Biochemist: The target is an AraC-like DNA-binding protein from Pedobacter cryoconitis, possibly just one domain: MYGGGQEIKCSTMKNSESYNTMLLNRLLIFIEANIRDTSLNATVICDHLGVSRTVLYVRLRNSTCQTLHEFIKSVRLKRSLLLLQEERLNIGQIAYEVGFSSHSYFDRCFVDYFGFRPKDYSLNKPIVKKEAWN

The starting binder is a nanobody, numbered sequentially: QVQLVESGGGLVQPGGSLRLSCVDSRSLFSFSTVNWYRQAPGKERELVAALFEGAAPYYADSVKGRFTISRDNAKNTVYLQMRDLKPEDTAVYYCNLKLSVSRSRDPWGQGTQVTVSS

Structure prediction before any mutation:
């Protein structure tokens, strides 16, 4: 609420995009490589990236309007779309594969973030998908 | 400040087509999910389509097969191609960037009216 009044962060992302883009890409790569690690935290991430907590938090907020924990959760949720698309794992397995500790919590976070259920995404294939071709 | 501008709405006859555009002057699309929502009079806003990086798009059942969401990264523009329009597609259409898992601070456009009527 009150702290959220520092929203100037989102409007300034374009002006330093090159550096912030490189840092965010390195962060994304590290999170994805450790996506199942429930102990992933700011200390581990800062050590890997070679940046201070202040730099990490400021750059992350400016670029994504998120806390670190929110950002990690969003990366996990986005990765789950790829796994749903592959149709190799059931939804419960996918929840754990992307680092959630419970299927029900994953489902709620997924709906809150995307606006549809994981099941609905699995069934939401283009009409020209492979069943027409076997 | 992130500013989204929708365009391409208008009045069409049933069966017609429109292409909506959503332009983001701040180049945020590569870090976000882009959504199209619509709100018909007296109804709640509903998700129509969503575009993801590296994954298949999502479409609501009511528009599947008729609407296509796509992106032109060089122009920082997302499109919603609407074909075979029906009176029930009449609504204000909004684009939205999903920036975080929390619902606050997601940028929204001002909307563009689509009216499907004889």
């Amino acid at each position: 609420m009150y702290g959220g009044g520092q929203e100037i962060k989102c409007s300034t992302m374009k002006n330093s995009e090159s550096y912030n883009t490189m840092l965010l890409n390195r962060l994304l790569i590290f999170i994805e490589a450790n996506i199942r690690d429930t102990s992933l935290n700011a200390t581990v991430i800062c050590d890997h990236l070679g940046v201070s907590r202040t730099v990490l938090y400021v750059r992350l907020r400016n670029s994504t309007c998120q806390t670190l924990h929110e950002f990690i959760k969003s990366v996990r949720l986005k990765r789950s779309l790829l796994l749903l698309q592959e149709e190799r794992l059931n939804i419960g397995q996918i929840a754990y594969e992307v680092g959630f500790s419970s299927h029900s919590y994953f489902d709620r976070c997924f709906v809150d973030y995307f606006g549809f259920r994981p099941k609905d995404y699995s069934l939401n294939k283009p009409i020209v998908k492979k069943e027409a071709w076997n | 400040q992130v500013q989204l501008v929708e365009s391409g709405g208008g009045l069409v006859q049933p069966g017609g087509s429109l292409r909506l555009s959503c332009v983001d002057s701040r180049s945020l699309f590569s870090f976000s999910t882009v959504n199209w929502y619509r709100q018909a009079p007296g109804k709640e806003r509903e998700l129509v389509a969503a575009l993801f990086e590296g994954a298949a798009p999502y479409y609501a059942d009511s528009v599947k097969g008729r609407f296509t969401i796509s992106r032109d990264n060089a122009k920082n523009t997302v499109y919603l191609q609407m074909r075979d329009l029906k009176p029930e597609d009449t609504a204000v259409y909004y684009c939205n960037l999903k920036l975080s898992v929390s619902r606050s601070r997601d940028p929204w456009g001002q909307g563009t009216q689509v009216t499907v009527s004889s």

Where does it sit?

Structural biologist: On a surface of helices and loops. CDR2 covers target Leu81, Phe114, Phe116 and Tyr121, CDR3 reaches from Gln66 to Tyr113, and CDR1 touches Leu24 and Lys78. Every structure and outcome here is a prediction, untested by experiment.

Biochemist: What happens with Ser27→Asn in CDR1, plus Lys98→Tyr and Val101→Lys in CDR3?

Structural biologist: A large predicted loss. Val101 nestles among target Glu70, Lys73, Ser74 and Tyr113, whereas lysine finds no stable partner and the nanobody shifts. A positive charge may fit poorly beside Lys73, though the mutations aren't separated. Position 98 keeps target Tyr113, and 27 stays unengaged.

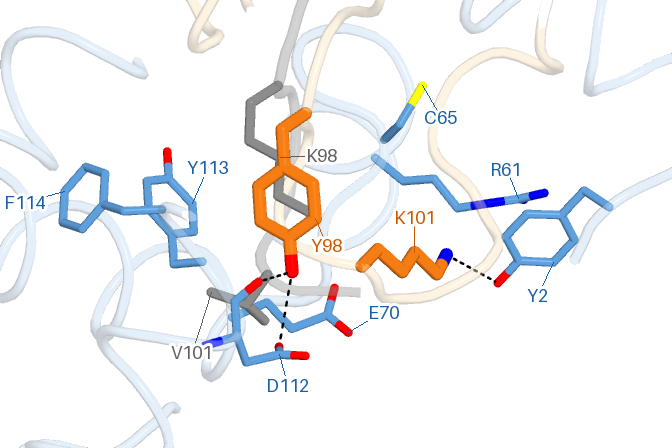
Val101→Lys and Lys98→Tyr near target Glu70 and Tyr113, with old side chains gray, new ones orange and target residues blue. Each close-up shows one of several predicted models, with close polar atoms joined by dashes; the description keeps to bonds found in a majority of the models.

Biochemist: And Phe52→Asp in CDR2?

Structural biologist: It ranks far worse, with no reliable pose. The phenylalanine lies against target Leu81, Phe114, Phe116 and Tyr121. Aspartate probably covers too little of that greasy patch and pays to shed its water.

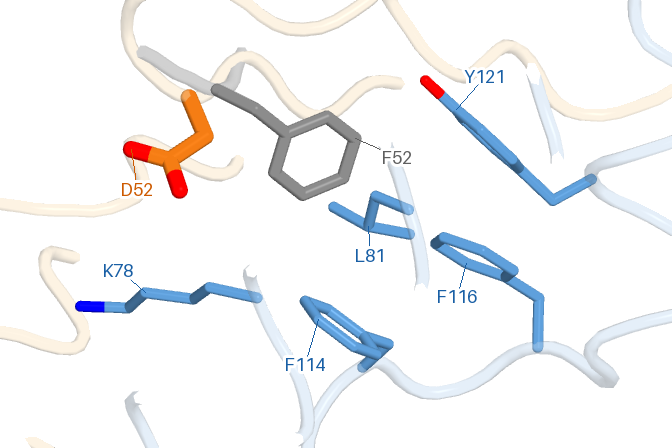
Phe52→Asp overlaid on the earlier pose, with target Leu81, Phe114, Phe116 and Tyr121.

Biochemist: What about Arg105→Ser in CDR3?

Structural biologist: Essentially no predicted change. Neither side chain holds on to the target. Binder Ala56 loses a backbone hydrogen bond to target Gln85 at no evident cost, and the starting design remains the current lead.

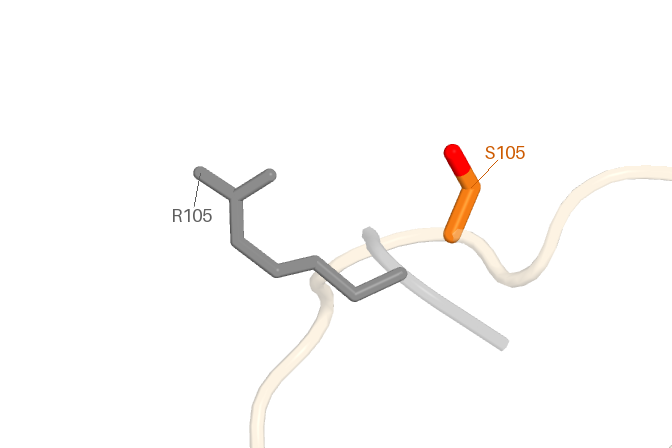
Arg105→Ser with the old binder overlaid on the new pose, and no target residue close enough to draw.

Biochemist: Suppose we combine Ala56→Pro and Tyr58→Arg in CDR2 with Ser100→Gly in CDR3?

Structural biologist: That mutant underperforms badly in silico and has no dependable pose. In the lead, Ala56's backbone bonds to target Gln85 and Tyr121, Tyr58 rests on Phe116, Tyr121 and Asn124, and Ser100 touches Gln66. Proline lacks a backbone NH and arginine replaces a ring with a charge, so either could contribute.

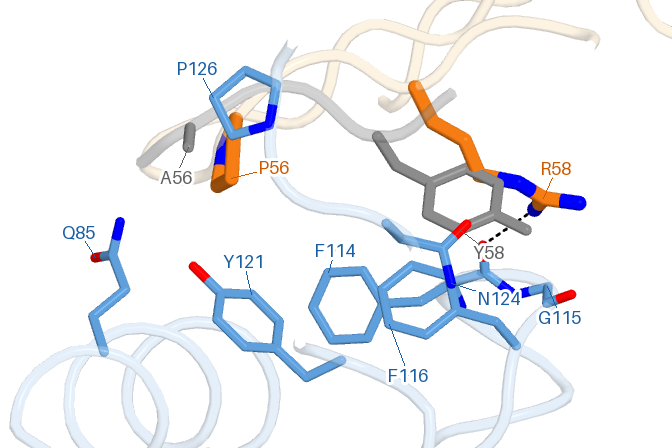
Tyr58→Arg and Ala56→Pro near target Gln85, Phe116, Tyr121 and Asn124.

Biochemist: How about Thr33→Val in CDR1 with Ser104→Gly in CDR3?

Structural biologist: The pair is predicted to bind more tightly and becomes the current lead. Threonine only grazes the target, while valine, with a methyl replacing the hydroxyl, settles against its Tyr113 and Phe114. That plausibly suits the rings better, although position 104, which makes no lasting contact, could also matter. Backbone bonds from binder Phe31 to target Lys78 and from Ala56 to target Gln85 disappear.

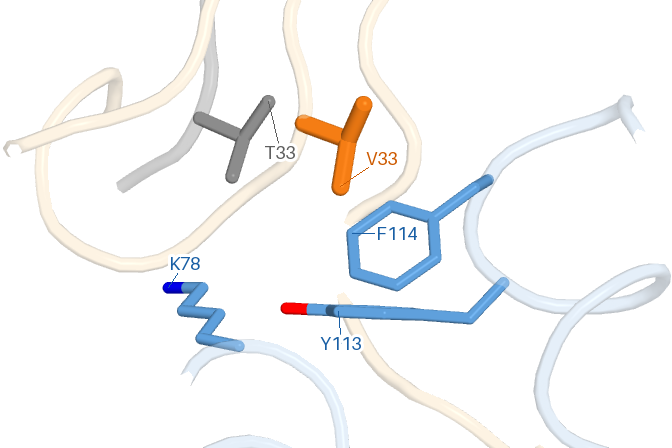
Thr33→Val beside target Lys78, Tyr113 and Phe114.

Biochemist: What do Tyr58→Leu and Tyr59→Leu do in CDR2?

Structural biologist: They bring a large predicted loss, leaving the pose uncertain. Tyr58 spans target Phe116, Asp120, Tyr121 and Asn124, while Tyr59 bonds to Asn124 through its backbone. Leucine could keep a backbone bond, so I suspect the missing ring at 58.

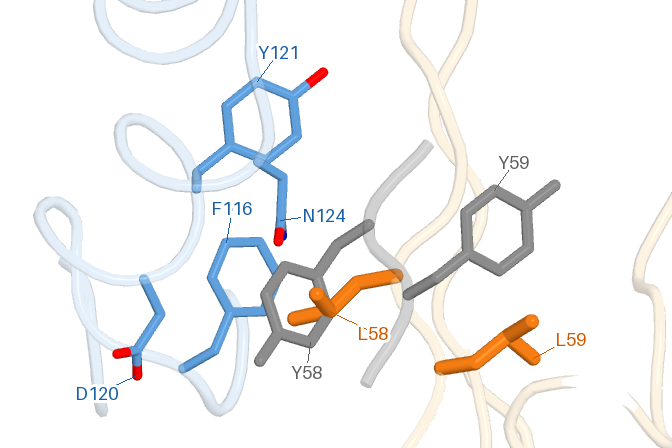
Tyr58→Leu and Tyr59→Leu near target Phe116, Asp120, Tyr121 and Asn124.

Biochemist: And Phe52→Tyr, with Ser102→Arg and Arg103→Tyr in CDR3?

Structural biologist: This one ranks worse. The pose moves, and Tyr52 leaves the hydrophobic patch for target Lys78, perhaps because its hydroxyl is awkward to bury. Arg102 turns serine's hydrogen bond with target Glu70 into a salt bridge, but Tyr103 gives up arginine's bond to the target Cys65 backbone. A new salt bridge needn't improve the whole interface.

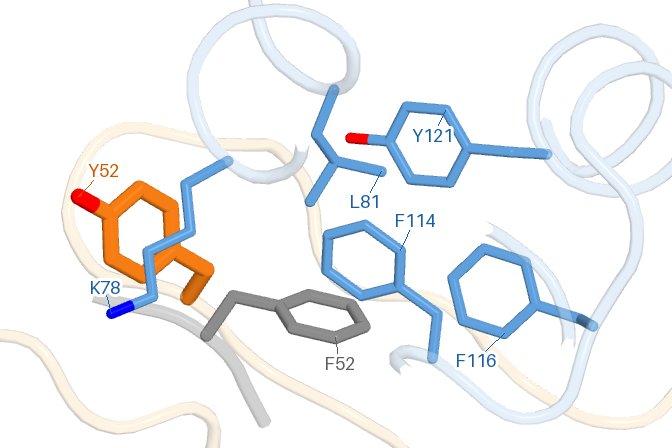
Phe52→Tyr with target Lys78, Leu81, Phe114, Phe116 and Tyr121.

Biochemist: What about Pro57→Val in CDR2, with Leu99→Phe and Arg103→Asn in CDR3?

Structural biologist: It is predicted to bind much more weakly. Val57 gains packing on target Phe116 and Tyr121, and Phe99 on Thr64 and Cys65, where their predecessors hardly met the target. But Asn103 loses Cys65, and as the binder shifts, its Phe52 leaves target Phe116 and its Phe31 leaves Leu24 and Thr64. The new contacts seem to displace established ones.

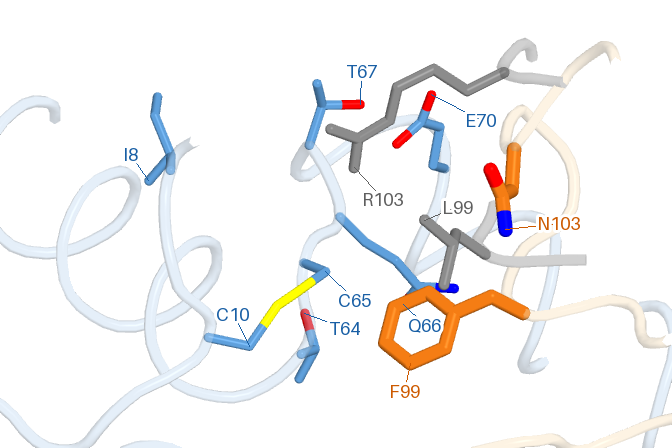
Leu99→Phe and Arg103→Asn near target Thr64, Cys65 and Glu70.

Biochemist: And Tyr58→Ile alone?

Structural biologist: It ranks far worse, and no convincing pose emerges. This isolates position 58: hydrophobicity apparently isn't enough. A branched side chain probably cannot reproduce tyrosine's flat contact with target Phe116 and Tyr121, or its polar reach toward Asp120 and Asn124.

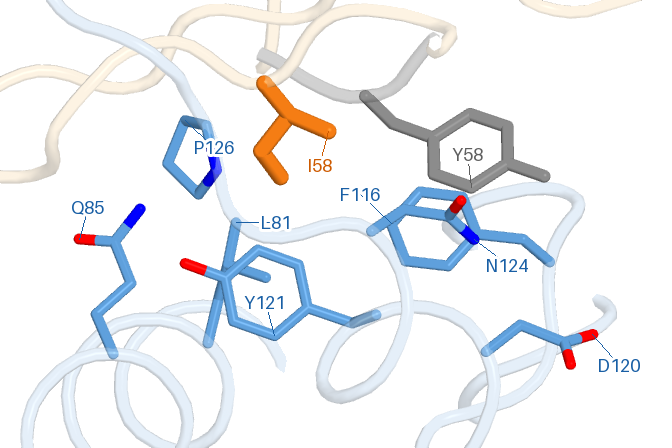
Tyr58→Ile with target Phe116, Asp120, Tyr121 and Asn124.

Biochemist: How does Tyr58→Arg fare with Ser100→Gly and Ser102→Thr?

Structural biologist: It underperforms heavily in silico, without a trustworthy pose. Both serines hydrogen-bond to target Glu70 in the lead, and glycine has no hydroxyl to offer. Still, losing Tyr58's ring could be sufficient, given the isoleucine result.

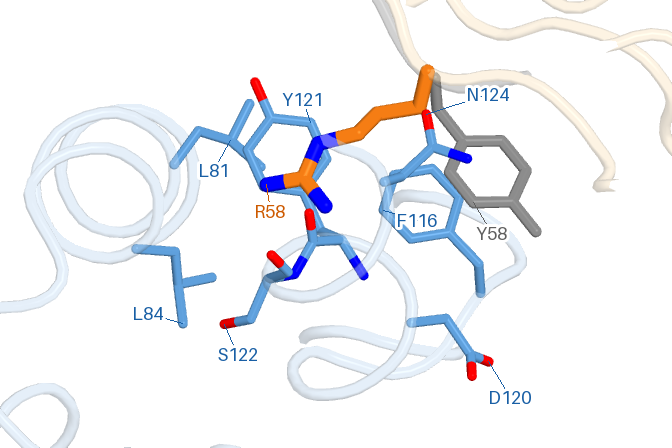
Tyr58→Arg overlaid on the earlier pose, with target Phe116, Asp120, Tyr121 and Asn124.

Biochemist: What about Val101→Pro in CDR3?

Structural biologist: A predicted gain, making this the current lead. Proline keeps valine's contacts with target Lys73, Ser74 and Tyr113 and adds Glu70. Binder Asn35 now hydrogen-bonds to the target Phe114 backbone, and Ser102 to target Lys73. The compact ring may both fill the niche and steady the loop.

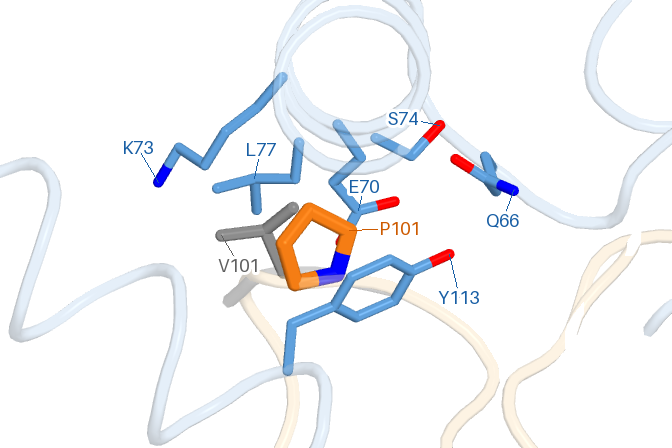
Val101→Pro among target Glu70, Lys73, Ser74 and Tyr113.

Biochemist: And Leu28→Ile in the binder's CDR1, with Phe52→Thr and Pro101→Ala?

Structural biologist: Together they are predicted to bind more weakly. Ile28 loses leucine's contact with target Cys65, and Ala101 loses Glu70. Thr52 touches target Lys78, Leu81 and Phe114 but misses Phe116 and Tyr121. Packing thins at each position, so the blame can't be assigned.

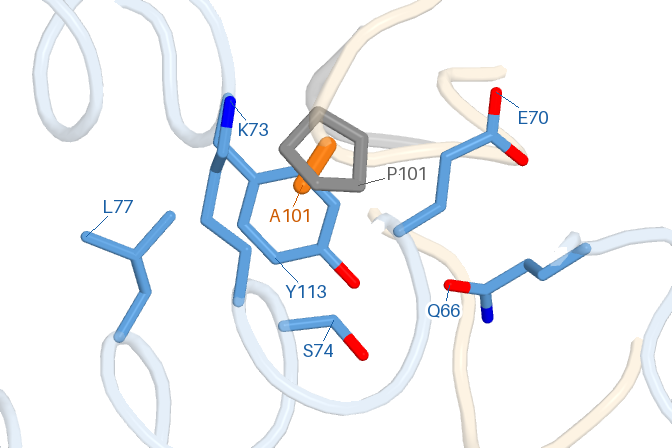
Pro101→Ala among target Glu70, Lys73, Ser74 and Tyr113.

Biochemist: What does Pro57→Val do by itself?

Structural biologist: It produces a large predicted loss. Proline only brushes target Tyr121 and Asn124, while valine presses on Leu81, Phe116 and Tyr121. The binder moves, its Phe52 comes off target Phe116, and its Phe31 loses Leu24 and Gln66. A new salt bridge from binder Glu53 to target Lys78 doesn't compensate. In this setting, valine may compete with Phe52 for the patch.

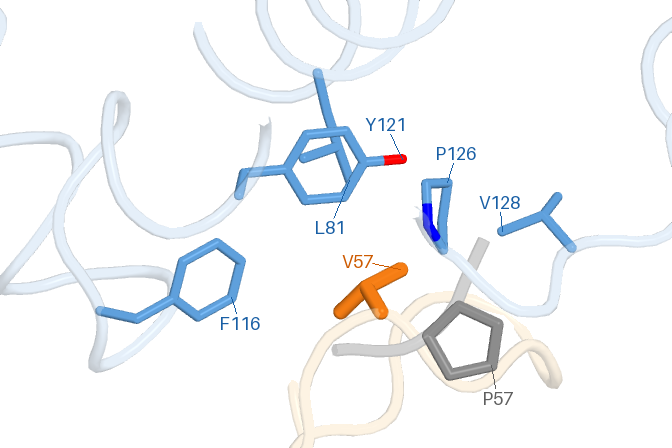
Pro57→Val near target Leu81, Phe116 and Tyr121.

Biochemist: How about Phe52→Met with Tyr58→Lys?

Structural biologist: That mutant ranks far worse and cannot be placed with confidence. Both rings lying on target Phe116 and Tyr121 give way to flexible chains, one of them charged. Methionine's own effect is hidden, since losing Tyr58 may be enough.

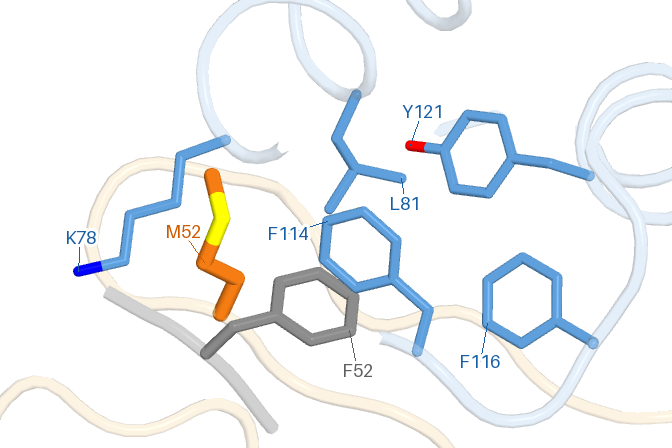
Phe52→Met with target Leu81, Phe114, Phe116 and Tyr121.

Biochemist: And Ser30→Arg in CDR1?

Structural biologist: It ranks about level, so the lead stays. Serine skims target Lys78, whereas arginine reaches out to hydrogen-bond with Asn25. Binder Phe52 meanwhile loses target Tyr121, and the effects may cancel.

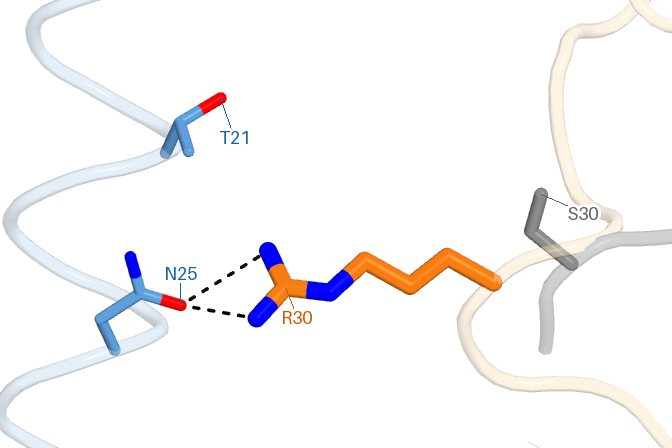
Ser30→Arg near target Thr21 and Asn25.

Biochemist: What if Ser30→Arg, Pro57→Val and Ser100→Gly come together?

Structural biologist: The combination outperforms the current lead in silico and replaces it. In a shifted pose, Arg30 lies against target Leu24 and forms a backbone-to-backbone hydrogen bond with Ser63, despite sitting near the like-charged Lys78. Val57 meets target Phe116, and Gly100 gives up serine's bond to Glu70. Binder Phe29 gains target Cys10, Thr64 and Cys65, while binder Leu28 and Phe31 lose some packing.

Separately, Arg30 is neutral and Val57 strongly unfavorable in the predictions. Glycine may let CDR3 accommodate the new pose, but it is never tested alone.

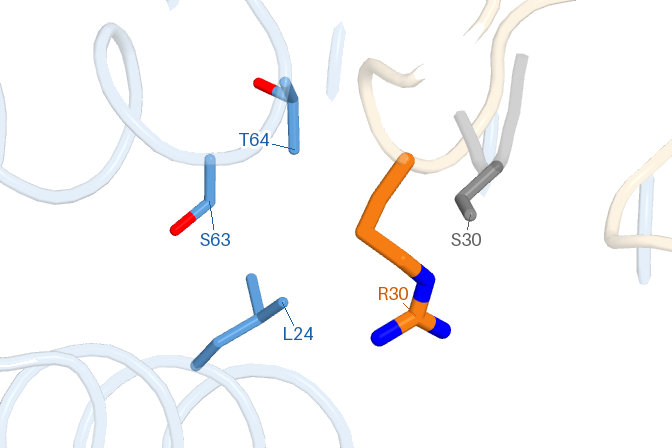
Ser30→Arg beside target Leu24, Ser63 and Thr64.

Biochemist: And Arg30→Phe, Gly100→Ser and Ser102→Thr?

Structural biologist: They underperform in silico. Phe30 trades target Leu24 and Ser63 for Trp133. Ser100 and Thr102 both hydrogen-bond to target Glu70, but position 102 loses its bonds to Lys73 and Asp112. The Glu70 bonds apparently don't repay those losses, though no single mutation is isolated.

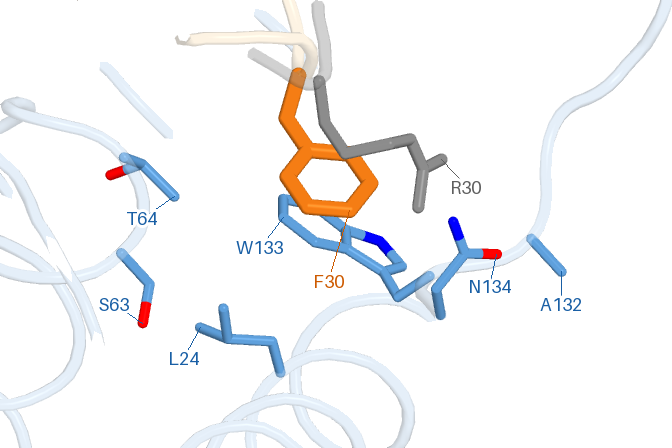
Arg30→Phe with target Leu24, Ser63 and Trp133.

Biochemist: Which design comes out best overall?

Structural biologist: The one carrying Ser30→Arg, Thr33→Val, Pro57→Val, Ser100→Gly, Val101→Pro and Ser104→Gly. It ranks far better than the start and has a confidently predicted interface.

Its sequence is: QVQLVESGGGLVQPGGSLRLSCVDSRSLFRFSVVNWYRQAPGKERELVAALFEGAAVYYADSVKGRFTISRDNAKNTVYLQMRDLKPEDTAVYYCNLKLGPSRGRDPWGQGTQVTVSS

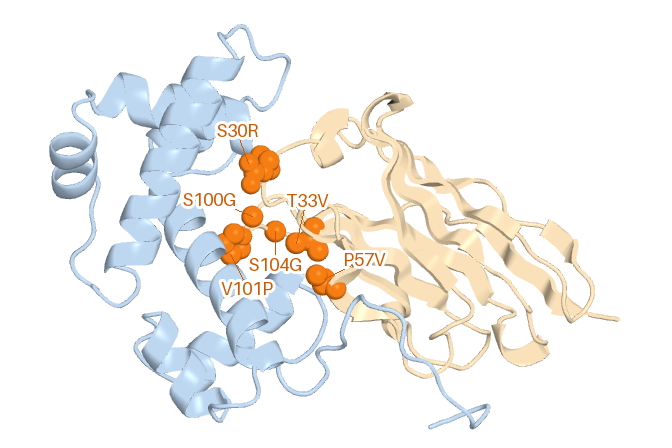
The whole final complex, with the target pale blue, the binder pale orange and side chains differing from the start as orange spheres.

Biochemist: So what does this target want from a binder?

Structural biologist: The predictions favor nonpolar cover for its aromatic patch. Binder Phe52 sits on target Leu81, Tyr113 and Phe114, Tyr58 on Phe116, and Val33 on Tyr113 and Phe114. In CDR1, Phe29 lies against target Cys10, Met13 and the Asn62 to Cys65 stretch, while Phe31 meets target Leu28, Phe71 and Val75.

In CDR3, they favor compact proline at 101, between target Lys73, Ser74 and Tyr113, with polar neighbors. Binder Lys98 forms a salt bridge with target Asp112, Ser102 bonds to Lys73, and Arg103 engages Glu70 and the Cys65 backbone.

They argue against replacing Tyr58, putting a charge at 52 and, less certainly, placing lysine at 101. Val57 is favored only alongside Arg30 and Gly100, so avoid adding a local contact without checking what it does to the whole pose.